The binder covers a broad, mostly nonpolar face of its target. Strands rich in isoleucine, leucine, valine and alanine make up most of this surface. Loops with more polar character border it, a helix contributes an arginine, and a glutamate adds negative charge along one strand.

The target is a DUF503 domain-containing protein from Dehalococcoidia bacterium, and the binder is a 64-residue minibinder made mostly of three helices. Everything here is computed, not measured: a model predicts each complex and scores its interface, and the changes in binding come from those scores.

Target sequence: MVLGILRIRLRFVAHSRKEKRAFVKSVVERLRHRFNAAVTEASDLNSLDLATIAVACLASDAAHADSQLHRIAGTVEAWHLDVEVVDIDTELIRL

Starting binder sequence: MDEEREETLEEILERIREVFGEEGAEILKPLIERFERLPPEEKDEEVIKRLNQEAAARFAAEYQ

Co-folded model of the target and the binder:
């Protein structure tokens, strides 16, 4: 079994703390619904300008994990979010 | 001769903790262990799907 980790870093310009929180929450919930994956906000929790969304996905092997992470990353990019996506990072951990 | 390719569960949980926090590790650890204890014929995509659903629900409840 493999654990896939996807991190998506968002940059917010002239957003209030409330607007950032609502936006991050909406992306997190959308990912949870679409991909049946464990999703949370991570890193940058005290920042007004940045947020990191982290995804954990279990898969039978590295190929399935990699495929799932790429599906998620591609879907997020296709959403054309109203904020800047500054980084998308994937990592596979063999269990 | 598996240098850097095999990690212990404790090492893996430490990496999970760094990304998802202690709560994330507490959620994922029992799911990983439960999967590893299953008979090989039960280690299929449907079980993994259910584990992901459980992890997703637990993360949602824990992190809001």
């Amino acid at each position: 079994m493999v654990l896939g980790i996807l991190r998506i870093r968002l940059r917010f310009v002239a957003h209030s703390r409330k607007e950032k929180r609502a936006f991050v929450k909406s992306v997190v919930e959308r990912l949870r619904h679409r991909f049946n994956a464990a999703v949370t906000e991570a890193s940058d929790l005290n920042s007004l300008d940045l947020a990191t969304i982290a995804v954990a996905c279990l898969a039978s092997d590295a190929a399935h994990a990699d495929s799932q992470l790429h599906r998620i990353a591609g879907t997020v990019e296709a959403w054309h979010l109203d904020v800047e996506v500054v980084d998308i990072d994937t990592e596979l951990i063999r269990l | 001769m598996d240098e850097e390719r095999e990690e212990t569960l404790e090492e893996i949980l430490e990496r999970i903790r760094e990304v998802f926090g202690e709560e994330g590790a507490e959620i994922l650890k029992p799911l990983i262990e439960r999967f590893e204890r299953l008979p090989p014929e039960e280690k299929d995509e449907e079980v993994i799907k259910r584990l992901n659903q459980e992890a997703a629900a637990r993360f949602a409840a824990e992190y809001q």

In the starting model, the binder's helix 1 lies along target strand residues such as L3, I5 and I93. Helix 2 reaches the chain ends at M1 and L95, and helix 3 runs past N36, A38 and L58. Each mutant below is compared with the parent sequence, meaning the best design so far.

## Mutant 1: E45L/A56Y

Both changes are in helix 3. Together they underperform the parent sequence by a wide margin in silico, so the parent stays. In the parent, E45 hydrogen-bonds to target S60, while A56 sits against N36 and A37. L45 loses the hydrogen bond and keeps only a glancing contact with S60. Y56 still touches N36 and A37 and adds R32. One possible reason is that tyrosine is too bulky for a place that held alanine, but the pair doesn't separate the two effects.

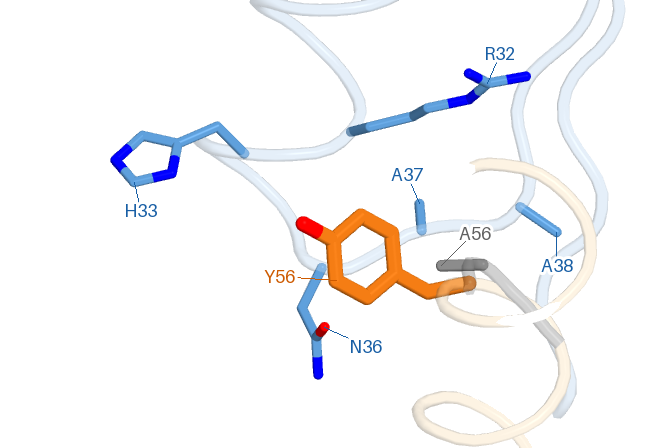
Close-up of A56Y near target residues R32, N36 and A37, with the old side chain gray, the new one orange and the target blue. These views use one predicted model apiece and draw its polar contacts as dashes; the text follows the consensus of the predictions, so the two can differ.

## Mutant 2: L28M/F59L

L28 is in helix 2 and F59 in helix 3. With both changed, predicted binding is far weaker, and the parent sequence is kept. M28 makes only slight contact with the target, much as L28 did. F59 lies against A38 and T40, whereas L59 keeps A38 alone. Elsewhere, F20 loses its contact with I5. The smaller, non-aromatic side chain at 59 probably covers less of the target, though L28M could also contribute.

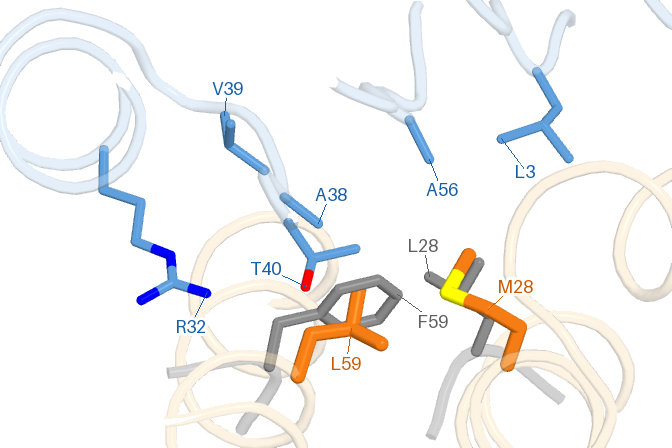
Close-up of F59L and L28M near target residues L3, A38, T40 and A56.

## Mutant 3: R15L/F35A

R15 is in helix 1 and F35 in helix 2. This mutant is predicted to bind more weakly than the parent sequence, which remains in place. R15 forms a salt bridge with target E91 and also rests on I93. L15 touches I5, E91 and I93, but has no charge to pair with E91. F35 covers M1, and A35 hardly reaches it. Lost charge pairing and lost bulk are both plausible causes, and they can't be told apart here.

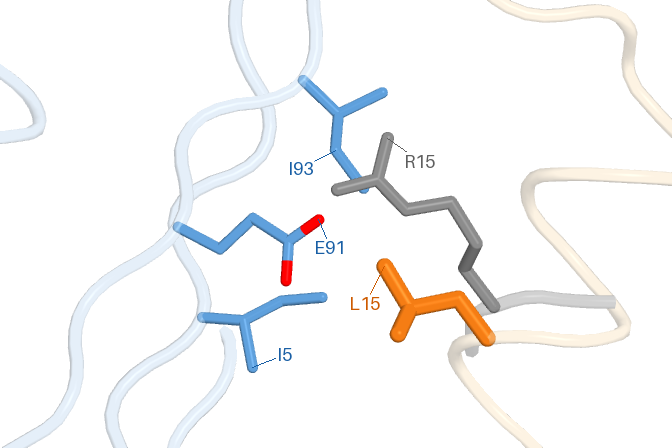
Close-up of R15L near target residues I5, E91 and I93.

## Mutant 4: F35M/E45Y

The same helix 2 position changes again, this time with E45 in helix 3. Predicted affinity is about level with the parent sequence, so nothing is carried forward. M35 still covers M1 and adds L58, which fits a long, nonpolar side chain. Y45 has no lasting contact with the target, so the hydrogen bond from E45 to S60 disappears without a visible net cost.

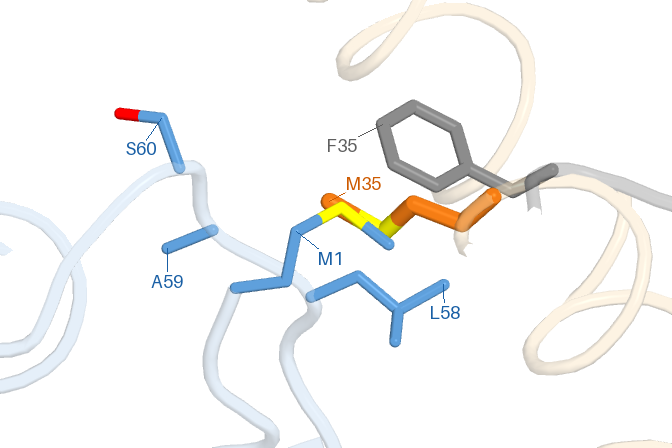
Close-up of F35M near target residues M1 and L58.

## Mutant 5: F20R/Q53Y

F20 is in helix 1 and Q53 in helix 3. The pair is expected to hurt binding badly, and the parent sequence stands. F20 nestles among target residues I5, T40, A54, V55 and A56, while Q53 only grazes N36. The model can't place this mutant reliably, so its new contacts can't be read. A likely factor is the swap of a nonpolar aromatic ring for a charged arginine against a largely nonpolar surface.

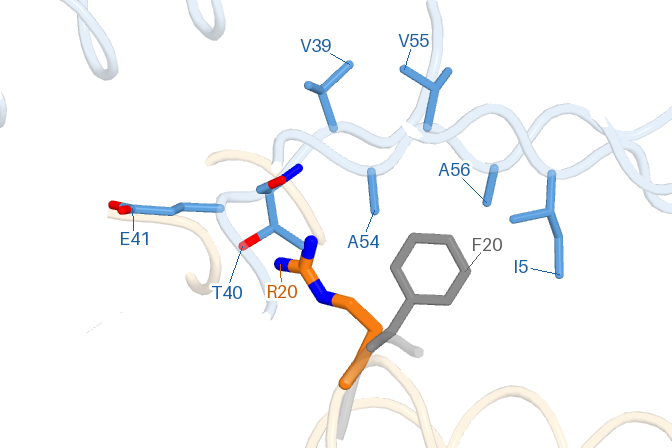
Close-up of F20R, with the mutant laid onto the earlier design's pose, near target residues I5, A54, V55 and A56.

## Mutant 6: L28F/L51Y

L28 is in helix 2 and L51 in helix 3. The model sees little difference from the parent sequence, which is retained. L28 only brushes A56, but the larger F28 reaches L3, A56 and L58. Y51 touches L58 as lightly as L51 did. The extra contacts at 28 bring no predicted gain, and the contacts alone don't explain why.

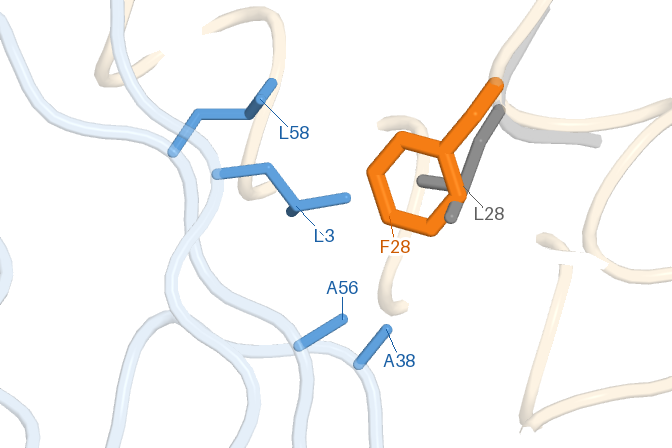
Close-up of L28F near target residues L3, A56 and L58.

## Mutant 7: R15K/Q53D

R15 in helix 1 and Q53 in helix 3 both change. Predicted binding is essentially unchanged, and the parent sequence carries on. K15 keeps the salt bridge with E91 but loses the contact with I93. D53 forms a hydrogen bond to N36, where Q53 made only slight contact. Lysine has the same positive charge as arginine, which may be why the exchange is tolerated.

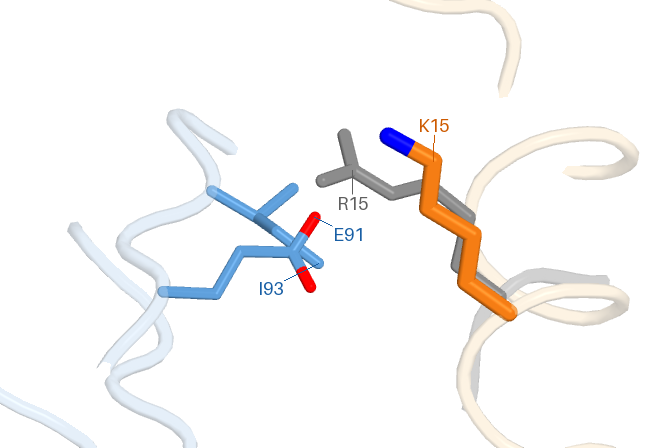
Close-up of R15K near target residues E91 and I93.

## Mutant 8: I16F/Q53I

I16 is in helix 1, facing target L3, and Q53 is in helix 3. This combination underperforms in silico by a large margin, leaving the parent sequence as it was. F16 still covers L3 and even adds A56, while I53 stays at the edge of N36. More contact does not mean a better prediction here. Phenylalanine may simply be too large for this position, but the contact list doesn't prove it.

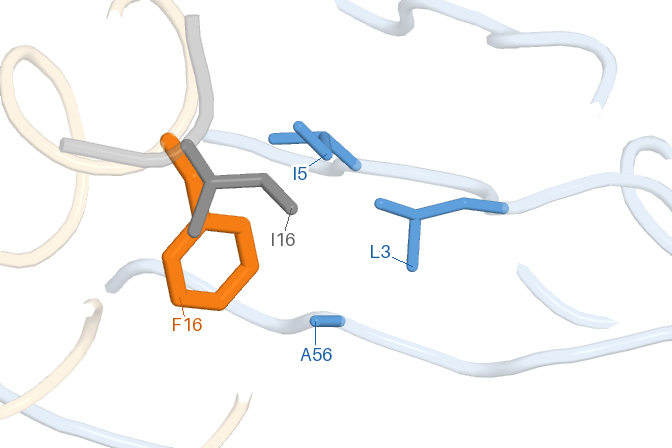
Close-up of I16F near target residues L3, I5 and A56.

## Mutant 9: F35L/K49Y

F35 is in helix 2 and K49 in helix 3. The mutant outperforms the parent sequence in silico and becomes the new parent. L35 keeps the nonpolar contact with M1. K49 had no lasting contact, whereas Y49 lies against N36 and hydrogen-bonds to it through its own backbone. Nearby, L51 now rests on L58, and N52 and Q53 gain contacts with N36. The larger tyrosine probably helps cover the N36 loop, though the two changes aren't tested apart.

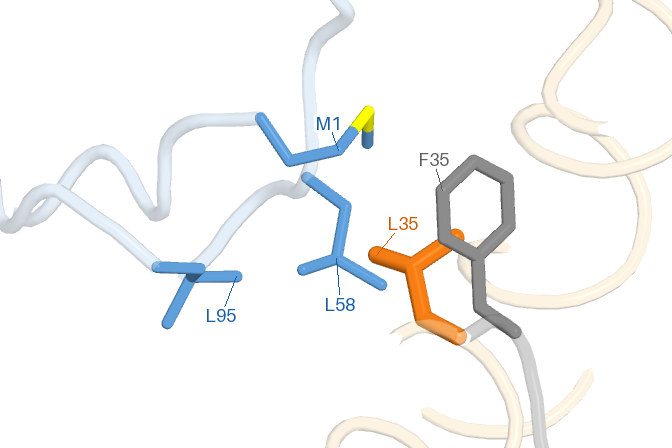
Close-up of F35L near target residues M1, L58 and L95.

## Mutant 10: A60D/Y63T

A60 is near the end of helix 3, and Y63 is in the loop that follows. With both changed, predicted affinity decreases sharply, so the parent sequence from mutant 9 stays. D60 gains a salt bridge with target R32, which A60 only touched. T63 gives up the contact with T40 that Y63 made and hydrogen-bonds to R32 instead. The lost bulk over T40 may matter, but the new polar contacts leave the size of the drop unexplained.

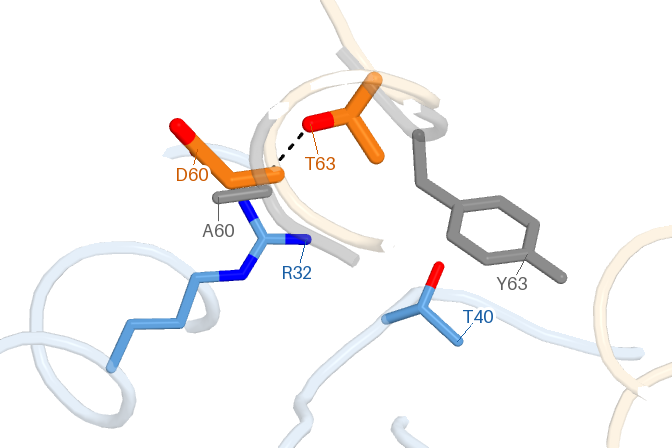
Close-up of Y63T and A60D near target residues R32 and T40.

## Mutant 11: L51D/A55V

Both residues are in helix 3. The pair is predicted to bind far more weakly than the parent sequence, and neither change is kept. L51 lies against L58, while D51 just grazes it. V55 stays at the margin of A38, as A55 did. Aspartate brings a charge to a leucine contact, which is a reasonable suspect, although A55V can't be cleared.

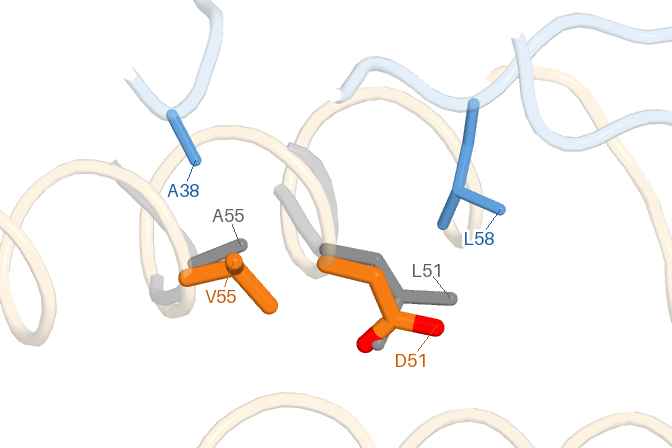
Close-up of L51D and A55V near target residues A38 and L58.

## Mutant 12: D2N/Y63M

D2 is in the loop before helix 1, and Y63 is in the loop after helix 3. Predicted binding is stronger with this pair, and it becomes the parent sequence. Neither D2 nor N2 has a lasting contact with the target. M63 covers T40, just as Y63 did. The contacts therefore show that methionine can fill this role, but not where the improvement comes from.

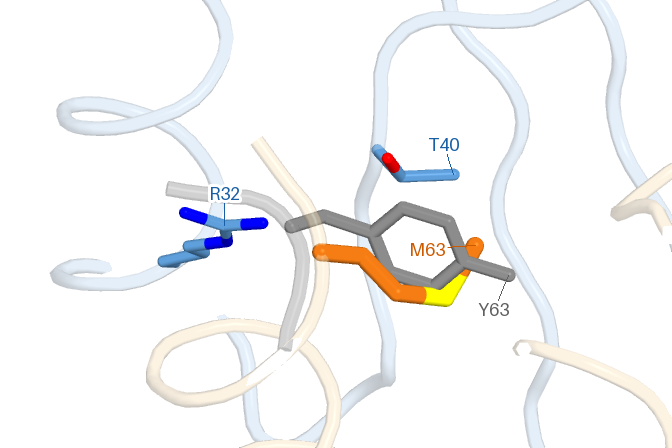
Close-up of Y63M near target residues R32 and T40.

## Mutant 13: Y49N/A55D

Both changes are in helix 3, and one replaces the tyrosine that arrived in mutant 9. The result is much weaker predicted binding, so the parent sequence remains. N49 keeps the backbone hydrogen bond to N36 but loses the side-chain packing. D55 is still at the edge of A38. The smaller side chain at 49 and the new charge at 55 may each hurt, and this pair can't say which does more.

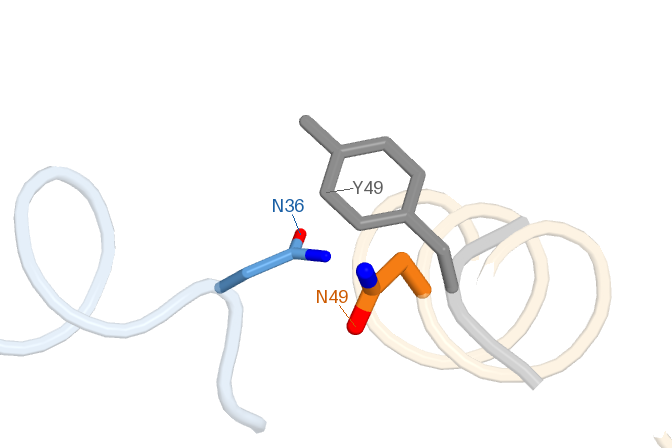
Close-up of Y49N near target residue N36.

## Mutant 14: I16H/I32T

I16 is in helix 1 and I32 in helix 2. The mutant is expected to bind far less tightly, and the parent sequence is unchanged. H16 still touches L3, but T32 loses the contact that I32 made with L95. F20 also loses I5 and T40. Two nonpolar side chains give way to more polar ones, a poor match for these leucines, though the share of each is unknown.

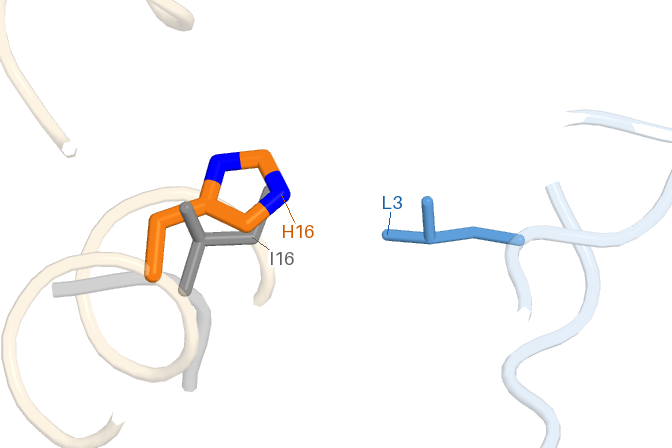
Close-up of I16H near target residue L3.

## Mutant 15: A55D/A60E

Two helix 3 alanines become acidic. The model strongly disfavors the pair, and the parent sequence holds. D55 grazes A38 as A55 did, and E60 still lies against R32. The listed contacts hardly move, so they don't account for the loss. Placing a charge beside nonpolar A38 is one possible cause.

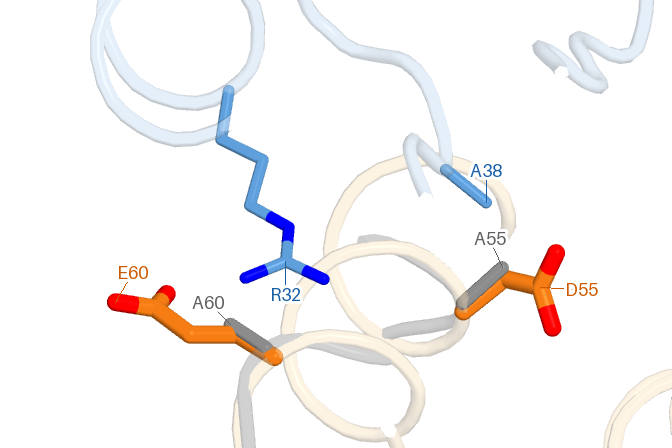
Close-up of A60E and A55D near target residues R32 and A38.

## Mutant 16: E3P/E4G

Both residues are in the loop ahead of helix 1. In silico, this mutant performs on a par with the parent sequence, which is kept. None of the four side chains, old or new, has a lasting contact with the target, so a flat result is unsurprising.

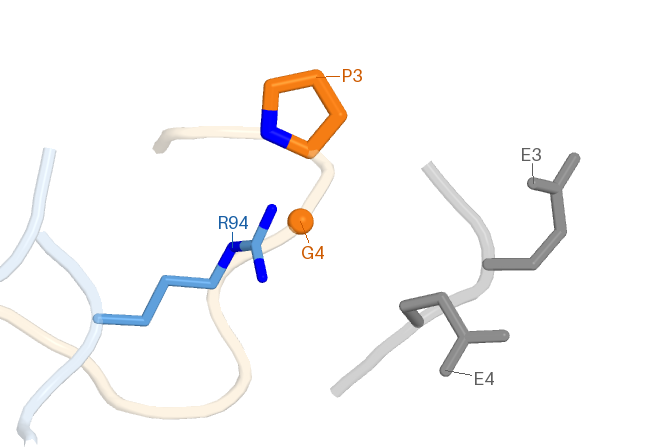
Close-up of E4G and E3P near target residue R94, with the old binder laid onto the new pose.

## Mutant 17: R15K/R37A

R15 is in helix 1 and R37 in helix 2. Predicted affinity barely moves, and the parent sequence is not replaced. K15 keeps both the salt bridge with E91 and the contact with I93. Position 37 has no lasting contact before or after. R5 now touches R94 and L95, without a clear predicted benefit. Again, a retained positive charge at 15 is consistent with the result.

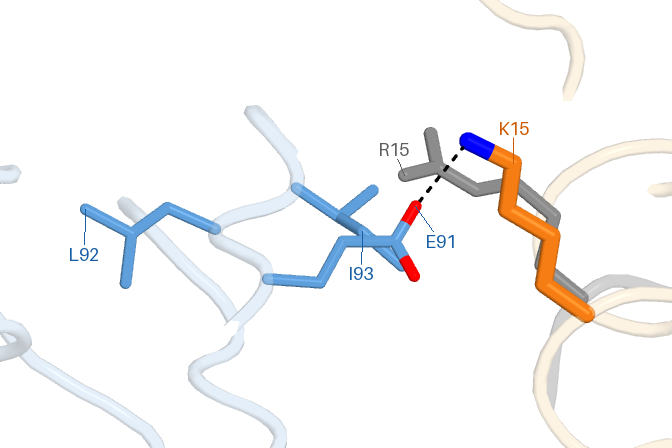
Close-up of R15K near target residues E91, L92 and I93.

## The best design and what the target wants

The best design is mutant 12, which carries D2N, F35L, K49Y and Y63M. It is predicted to bind far more tightly than the starting sequence.

Final binder sequence: MNEEREETLEEILERIREVFGEEGAEILKPLIERLERLPPEEKDEEVIYRLNQEAAARFAAEMQ

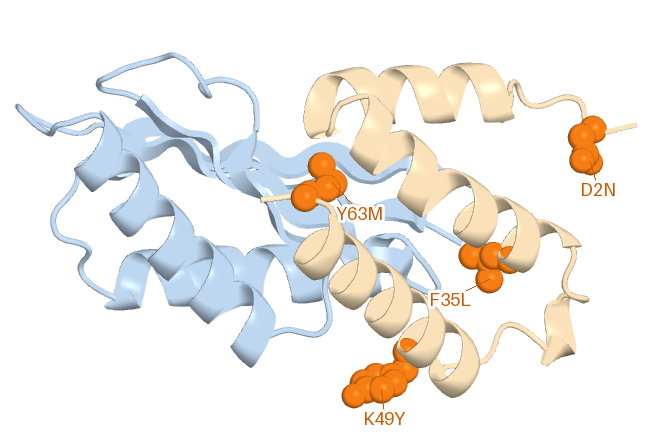
The whole final complex, with the target pale blue, the binder pale orange and the side chains that differ from the start shown as orange spheres.

The predictions favor a nonpolar core. F20 sits among I5, T40, A54, V55 and A56, and arginine there came with a heavy loss. I16 meets L3, and both phenylalanine and histidine appeared in much weaker mutants. I32 covers L95, F59 covers A38 and T40, and L51 meets L58. Shrinking F59, or putting a polar threonine at 32 or a charge at 51, is a risk, although every one of these changes came with a partner.

Position 35 needs nonpolar reach toward M1: leucine and methionine look acceptable, while alanine appeared in a weaker mutant. Position 15 seems to want a positive charge facing E91, from either arginine or lysine. At 49, tyrosine suits N36 better than asparagine appears to. At 63, methionine or tyrosine can cover T40, and threonine is doubtful.

The helix 3 alanines call for restraint. Every mutant that altered A55, A56 or A60 is predicted to be much weaker, even when contacts were kept or a salt bridge was gained, so small side chains are the safer choice. The opening loop is more forgiving. I12, V19, I48 and N52, whose side chain hydrogen-bonds to the backbone of L58, also line the interface, but they were never varied, so their importance is still an open question.